Designing a minibinder for an Ochrophyta peptidylprolyl isomerase

The target is a peptidylprolyl isomerase from Ochrophyta, or possibly one domain of it. Its binding site is a pocket lined with aromatic side chains and bordered by loops, one of them rich in glycine.

Target sequence: MRLRAHSQFFISVLPQSKILILSKHTRTGSKPSPGSNVKAHYTGWLDSFNSDKKFDSSYDRSKPFTFRVGTGQVIKGWDECVLDMKVGEKRQVVIPSNLGYGERGAGGIIPGGATLYFEMELLAIA

The starting design is a 90-residue helical minibinder: MEDDMDINPAMILYALSKLENRIAETEEAAAAGEDTEEVRREYRRYRRLWRKLKRLLERFIELTEAGARDDDPELARVKREVREVIREMQ

The two are predicted to dock like this:
């Protein structure tokens, strides 16, 4: 059983997404500035967290994903989420399709209109 | 620029999504009576890039499920080709 501090589990909503914040780490970590390189781990699902509909995970490749946040290298929901995270933070986020892969989906893997469920961990700002 | 870009399925899927939108835009233009040679040329170009990128995604997944790491020469080639497609999309 995980011990929870007061008010640590709190659903907040960014303007275009819902976020469950699961953080027991530092409140003193910095948030990345737009244009920064970041390292993150993630797992993504199509229907719900921890479902059998996982479509990608950096953990499965044993390598964090590095990208330049806030520059459109990744879907809009990721840019918004990671810009709001502090180093060491882990989050569950629910990304609506307009901030994800849209009404058409992607590559025959992401259906059109899909809500995306991501667990993300910000490991470092480079 | 893209030399430093890490390539993984999240980035490839996003690029595929953008190509699918551009393809749909050329189809809509043609249906609206703007079936010009330029629109047909753009459609063919985006379809070609989409097919190449879809094969690269499938190969990436195949290699990584088989245990390939960043030092695998075939995975490195796949990543290089993905970067080329993304550049051509610009």
């Amino acid at each position: 059983m995980r011990l929870r501090a007061h008010s640590q589990f709190f659903i907040s909503v960014l303007p275009q997404s819902k976020i469950l914040i699961l953080s027991k780490h530092t409140r003193t970590g910095s948030k990345p500035s737009p244009g920064s390189n970041v390292k993150a781990h993630y797992t993504g699902w199509l229907d719900s967290f921890n479902s059998d509909k996982k479509f990608d995970s950096s953990y499965d490749r044993s390598k964090p994903f590095t990208f330049r946040v806030g520059t459109g290298q990744v879907i809009k929901g990721w840019d918004e989420c990671v810009l709001d995270m502090k180093v060491g933070e882990k989050r569950q986020v629910v990304i609506p399709s307009n901030l994800g892969y849209g009404e058409r989906g992607a590559g025959g893997i992401i259906p059109g209109g899909a809500t995306l469920y991501f667990e993300m961990e910000l490991l470092a700002i480079a | 620029m893209e030399d430093d870009m890490d390539i993984n399925p999240a980035m490839i899927l996003y690029a595929l999504s953008k190509l699918e939108n551009r393809i749909a835009e050329t189809e809509e233009a043609a249906a609206a009576g703007e079936d010009t040679e330029e629109v047909r040329r753009e459609y063919r170009r985006y379809r070609r890039l989409w097919r190449k990128l879809k094969r690269l995604l499938e190969r990436f997944i195949e290699l990584t499920e088989a245990g390939a790491r960043d030092d695998d020469p075939e995975l490195a080639r796949v990543k290089r080709e993905v970067r080329e497609v993304i550049r051509e999309m610009q």

The binder's first helix runs across the site, from the target's Tyr42 and Phe65 to its glycine-rich loop, Arg104 to Ile110. Each candidate below is made from the best design so far, called the parent, and compared with it. Every structure, gain, loss and neutral result here is estimated by computation, not measured.

Candidate 1. L16K puts lysine in place of a first-helix leucine that rests against the target's Gly107. The result is a large predicted loss. The lysine only grazes Gly107, and the binder's Lys54 and Asp6 lose their hydrogen bonds to the target backbone. A positive charge probably suits this spot less well than a nonpolar side chain, particularly with Lys54 nearby.

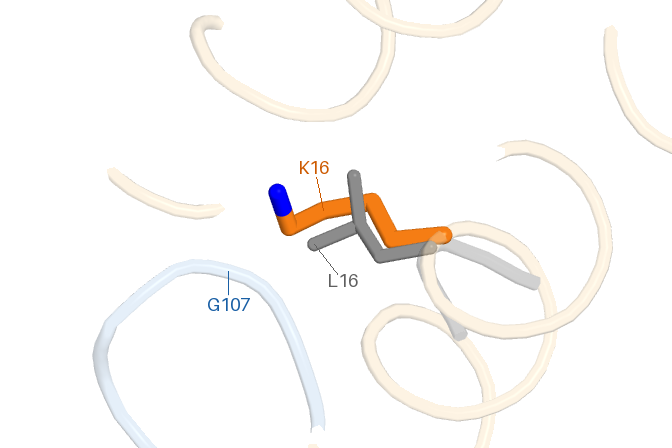
L16K beside the target's Gly107, with the old side chain in gray, the new one in orange and the target in blue. In every panel, a dashed line is a polar contact in that particular model; the description keeps to bonds found in a majority of the models.

Candidate 2. L57F enlarges a second-helix leucine that just reaches the target's Ile109. It is predicted to destabilize the complex. The ring does pack against Ile109, but the binder's Lys54 loses its hydrogen bond to the backbone of the target's Gly107, suggesting that the bulk disturbs the fit along the loop.

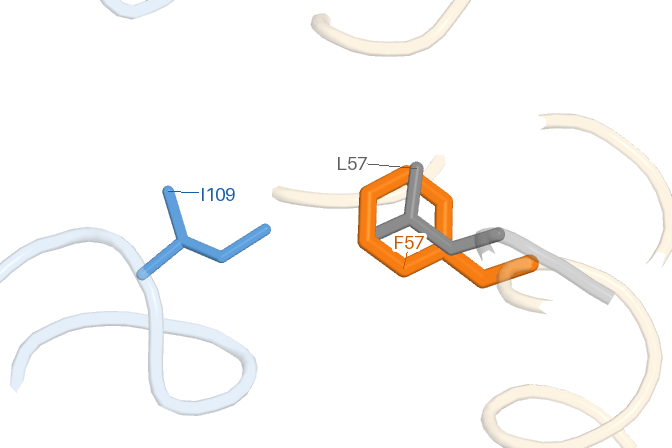
L57F next to the target's Ile109.

Candidate 3. L16Y and E20L change two first-helix residues: Leu16 lies against the target's Gly107, while Glu20 hydrogen-bonds to that glycine's backbone and touches neighboring Ala106. Together they are predicted to be very harmful. The binder cannot be placed reliably on the target, so there are no new contacts to interpret, and neither mutation can be singled out.

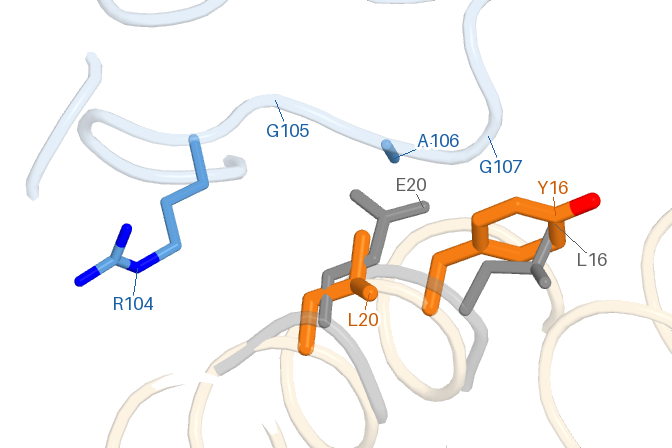
L16Y and E20L, overlaid on the parent's pose, with the target's Arg104 to Gly107.

Candidate 4. E20Y alone replaces the glutamate that bonds to the target's Gly107. This is predicted to destabilize the complex greatly. The tyrosine lies against the target's Arg104 instead, and Gly107 loses its hydrogen bonds to binder positions 20 and 54, along with its contact with Leu16. The ring seems a poor substitute for an acidic group that can accept a backbone hydrogen bond.

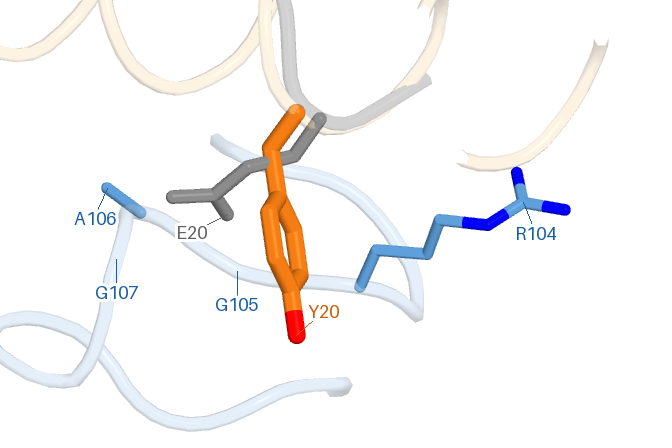
E20Y with the target's loop from Arg104 to Gly107.

Candidate 5. R69A trims a binder loop arginine that brushes the target's Arg61 and Ser62. The mutation is predicted to be harmless. Alanine makes no lasting contact, so the arginine probably contributes little. The starting design remains the parent.

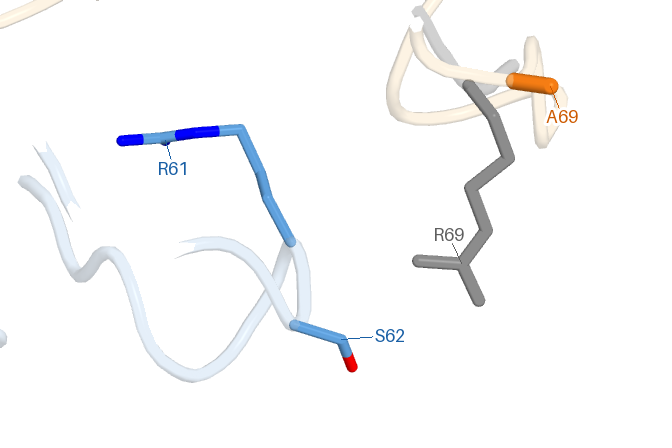
R69A near the target's Arg61 and Ser62.

Candidate 6. D6E lengthens one acidic side chain and E20D shortens another. The binder's Asp6, in a loop, forms a salt bridge with the target's Lys63, touches Phe65 and bonds to the Thr66 backbone; the binder's Glu20 meets the target's Ala106 and Gly107. The pair gives a predicted gain and becomes the parent. The new Glu6 hydrogen-bonds to both the backbone and side chain of Thr66, Asp20 keeps the Gly107 bond, and the binder's Ala10 now meets the target's Phe65 and Trp78. The helix may sit better, though either mutation could be responsible.

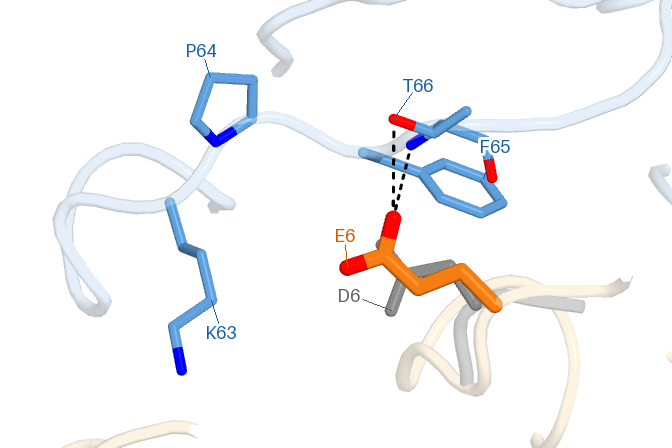
D6E with the target's Lys63, Pro64, Phe65 and Thr66.

Candidate 7. D20Y replaces the aspartate bonded to the target's Gly107, and E65R reverses a second-helix negative charge close to the target's Asp60. A large predicted loss follows. The binder's Arg65 finds no steady partner, its Tyr20 leans on the target's Arg104, and its Leu16 and Lys54 let go of Gly107. The resemblance to candidate 4 points to the tyrosine, although E65R is never tested alone.

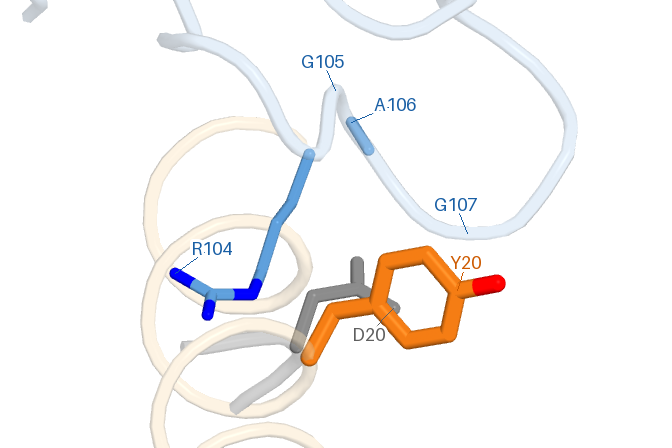
D20Y alongside the target's Arg104 to Gly107.

Candidate 8. E28Q neutralizes a first-helix glutamate that forms a salt bridge with the target's Arg104. The predicted effect is neutral. Glutamine hardly reaches the arginine, so the bridge appears dispensable, perhaps because water competes for both charges.

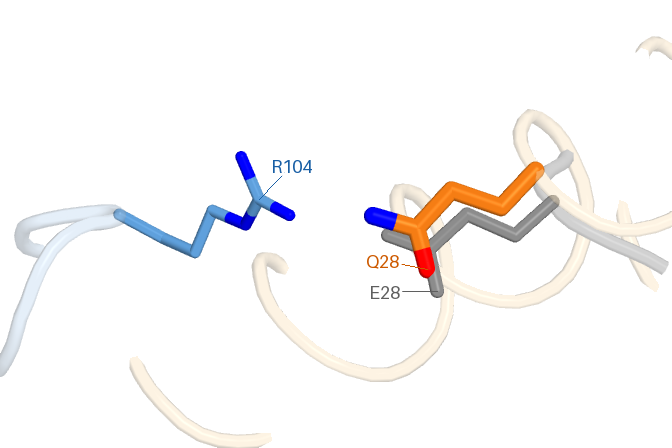
E28Q and the target's Arg104.

Candidate 9. A10L enlarges a first-helix alanine that touches the target's Phe65 and Trp78. It is predicted to stabilize the complex, and joins D6E and E20D in the parent. Leucine keeps both contacts and also reaches the target's Tyr42 and Phe118. It likely fills space that alanine leaves empty, burying nonpolar surface among the aromatic rings.

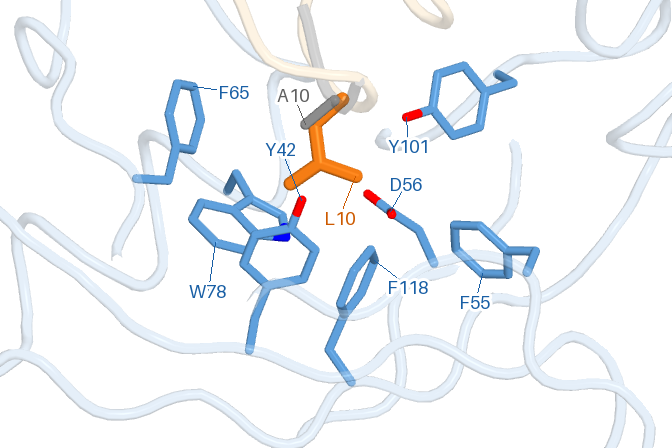
A10L among the target's Tyr42, Phe65, Trp78 and Phe118.

Candidate 10. M11N swaps a first-helix methionine, which in this parent only skims the target's Gln73, for a smaller polar residue. The swap is predicted to be harmless and is not kept. Asparagine lightly touches the target's Phe65 and Gln73, consistent with a position on the margin of the site.

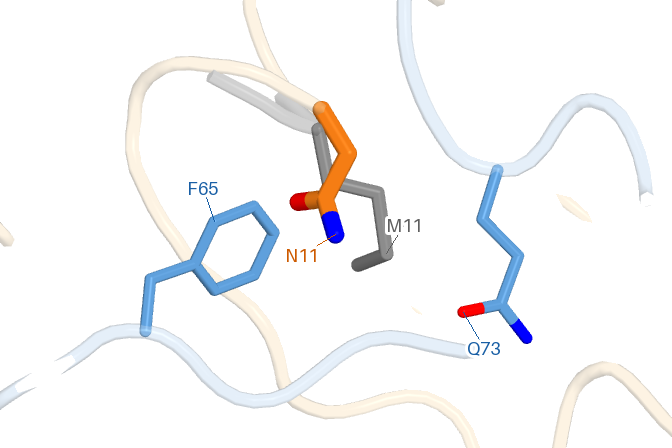
M11N with the target's Phe65 and Gln73.

Candidate 11. I61R replaces a second-helix isoleucine that has no lasting target contact. Predicted stability is essentially unchanged. The arginine hydrogen-bonds to the backbone of the target's Phe55, while the binder's Lys54 stops packing against the target's Gly107. These changes may cancel, or both may be minor.

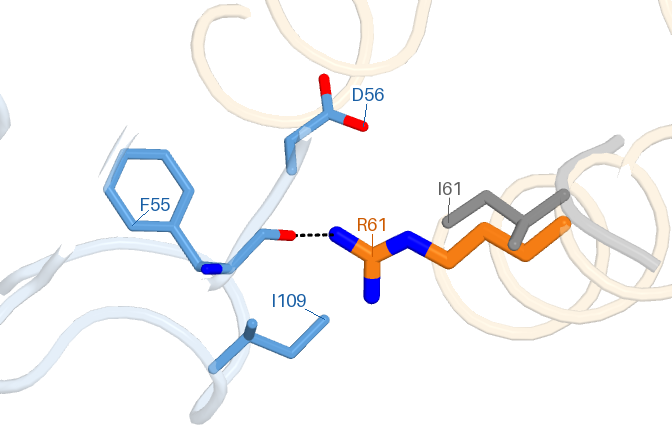
I61R near the target's Phe55, Asp56 and Ile109.

Candidate 12. M11N is paired with Y14L in the first helix. Met11 grazes the target's Gln73, and the binder's Tyr14 spreads over the target's Gln73, Val74 and Ile75. Neither a gain nor a loss is predicted. Leucine retains only Val74, but the binder's Leu10 backbone and Ser17 gain hydrogen bonds to the target's Tyr101, and Ser17 also bonds to the target's Gly105. These may offset the lost packing.

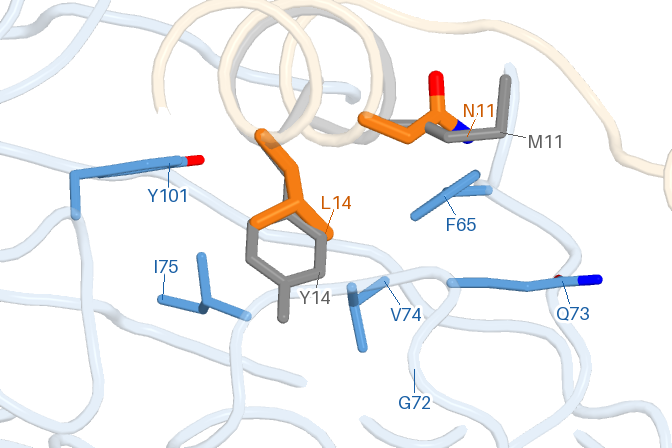
Y14L and M11N with the target's Phe65, Gln73, Val74 and Ile75.

Candidate 13. M11N, at the same marginal position, comes with W50S, which removes a second-helix tryptophan lying against the target's Gly107. The combination is predicted to be harmless. Serine makes no steady contact, and the binder's Glu6 loses its bonds to the target's Lys63 and Thr66. New hydrogen bonds from the binder's Ser17 to the target backbone at Tyr101 and Gly105 may compensate.

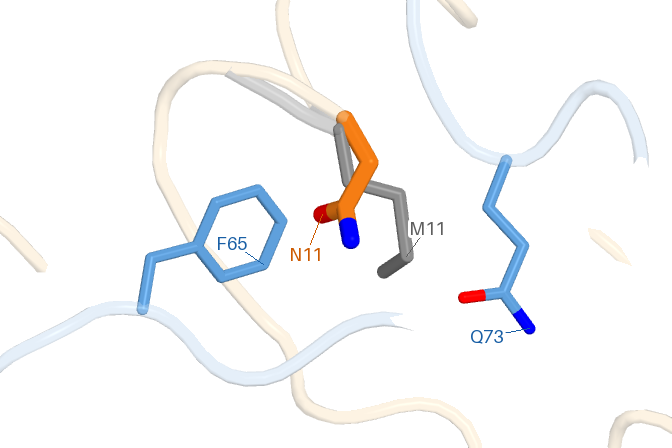
M11N beside the target's Phe65 and Gln73.

Candidate 14. E6D shortens the glutamate that in this parent bonds to the target's Lys63 and Thr66, and L10R replaces the leucine in the aromatic pocket. The pair is predicted to be harmful. Aspartate loses the bond to the Thr66 side chain. Arginine keeps the pocket contacts and adds a salt bridge to the target's Asp56 and a hydrogen bond to its Tyr101. Burying a charge may cost more than those bonds repay, but E6D could also account for the loss.

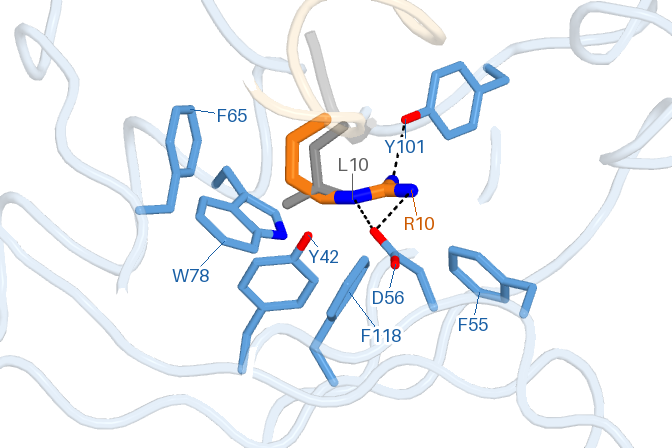
L10R among the target's Tyr42, Asp56, Phe65, Trp78 and Tyr101.

Candidate 15. M11N, beside the target's Gln73, is combined with E37A, at a second-helix glutamate with no regular target contact. The prediction is neutral. Alanine makes no contact either and asparagine stays peripheral, which probably explains the lack of effect.

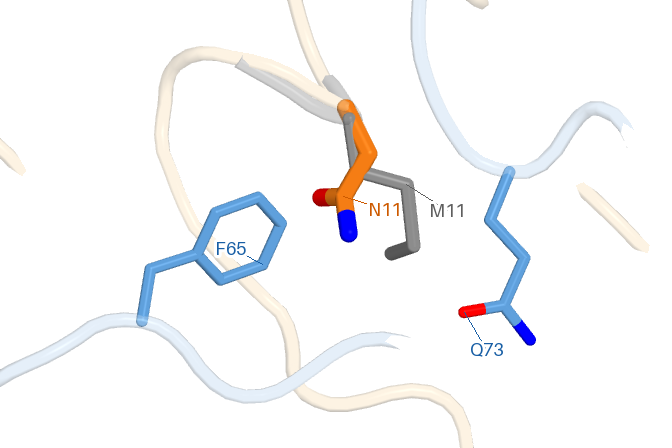
M11N near the target's Phe65 and Gln73.

Candidate 16. E2Q removes a charge near the binder's N-terminus, where the glutamate has no settled partner on the target. It is predicted to be harmless. Glutamine finds no partner either, so this position seems to matter little.

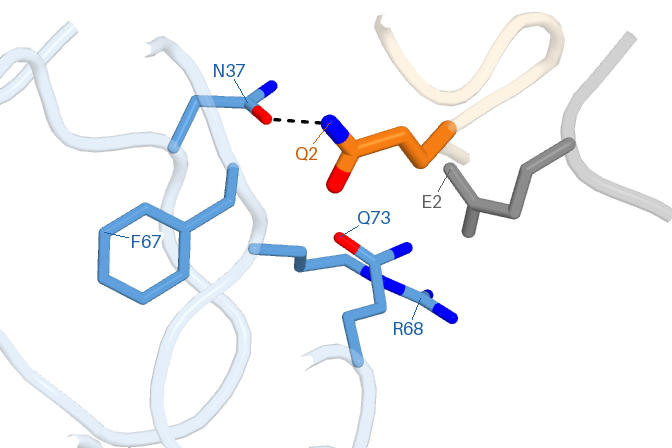
E2Q, with the parent overlaid on the new pose, near the target's Asn37, Phe67, Arg68 and Gln73.

Candidate 17. S17V changes a first-helix serine tucked against the target's Tyr101 and Ala106. The predicted loss is large. Valine touches the same residues, but the binder's Leu13, Tyr14 and Leu16 lose contact with the target's Phe55, Gln73 and Gly107, respectively. The branched side chain may be too bulky here, shifting the helix, and the missing hydroxyl may also matter.

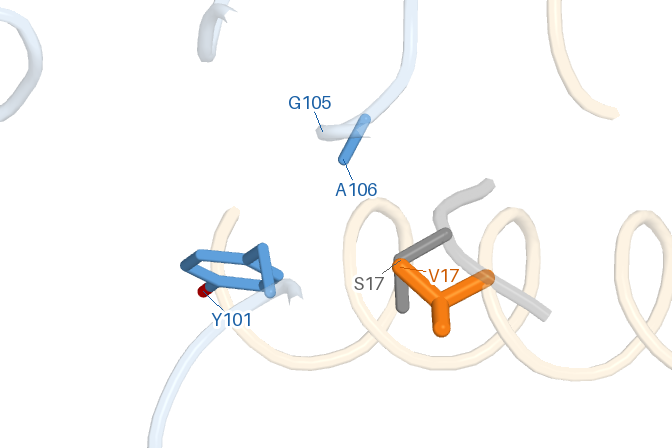
S17V with the target's Tyr101, Gly105 and Ala106.

Candidate 18. E34L replaces a binder loop glutamate that lies away from the target. No real change is predicted, presumably because leucine is equally out of reach.

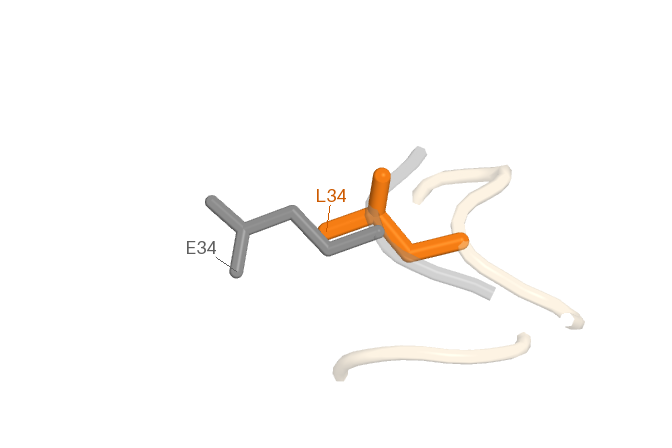
E34L, with no target residue near enough to draw.

Candidate 19. W50D puts aspartate in place of the tryptophan resting on the target's Gly107. This is predicted to destabilize the complex. Aspartate makes no lasting contact, and the binder's Lys54 loses its hydrogen bond to Gly107. Since serine is tolerated here in candidate 13, the likelier cause is the negative charge, which may draw Lys54 away from the target.

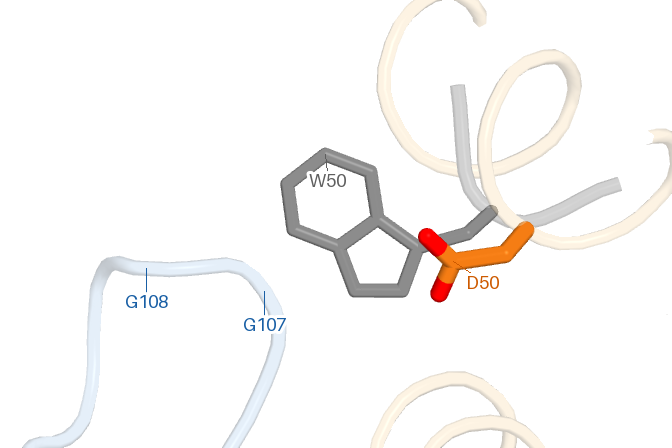
W50D beside the target's Gly107 and Gly108.

The best design is candidate 9, which carries D6E, A10L and E20D. It has a confidently modelled interface and represents a large predicted gain over the start.

Final sequence: MEDDMEINPLMILYALSKLDNRIAETEEAAAAGEDTEEVRREYRRYRRLWRKLKRLLERFIELTEAGARDDDPELARVKREVREVIREMQ

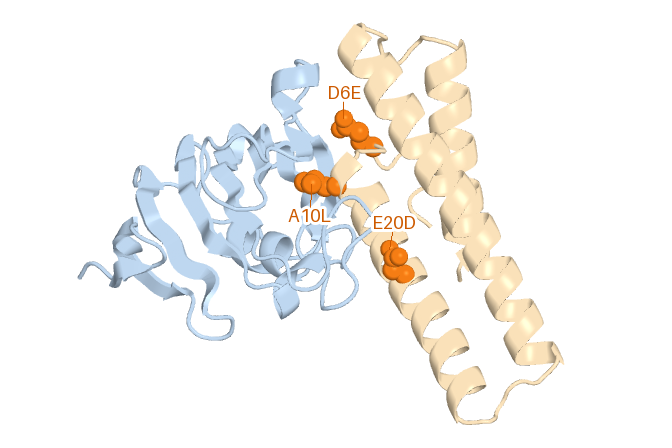
The final complex, with the target in pale blue, the binder in pale orange and the side chains that differ from the start as orange spheres.

For this target, the predictions favor a helix that fills the aromatic pocket while staying close to the glycine-rich loop. Binder position 10 does best with a medium-sized nonpolar side chain: leucine improves on alanine, whereas arginine, tried only with E6D, comes with a predicted loss. The binder's Pro9, Leu13 and Tyr14 supply the surrounding packing.

Along the loop, the predictions favor leucine at binder position 16, a small serine at 17 and an acidic residue at 20, with Lys54 also bonding to the backbone of the target's Gly107. Every candidate seen to lose that lysine's hydrogen bond is a predicted loss. Glutamate at binder position 6 and aspartate at 20 are predicted to be helpful as a pair, while positions 2, 11, 28, 34, 37, 61 and 69 tolerate the mutations tried. The changes to avoid are lysine at 16, valine at 17, an aromatic ring at 20 or 57, and aspartate at 50.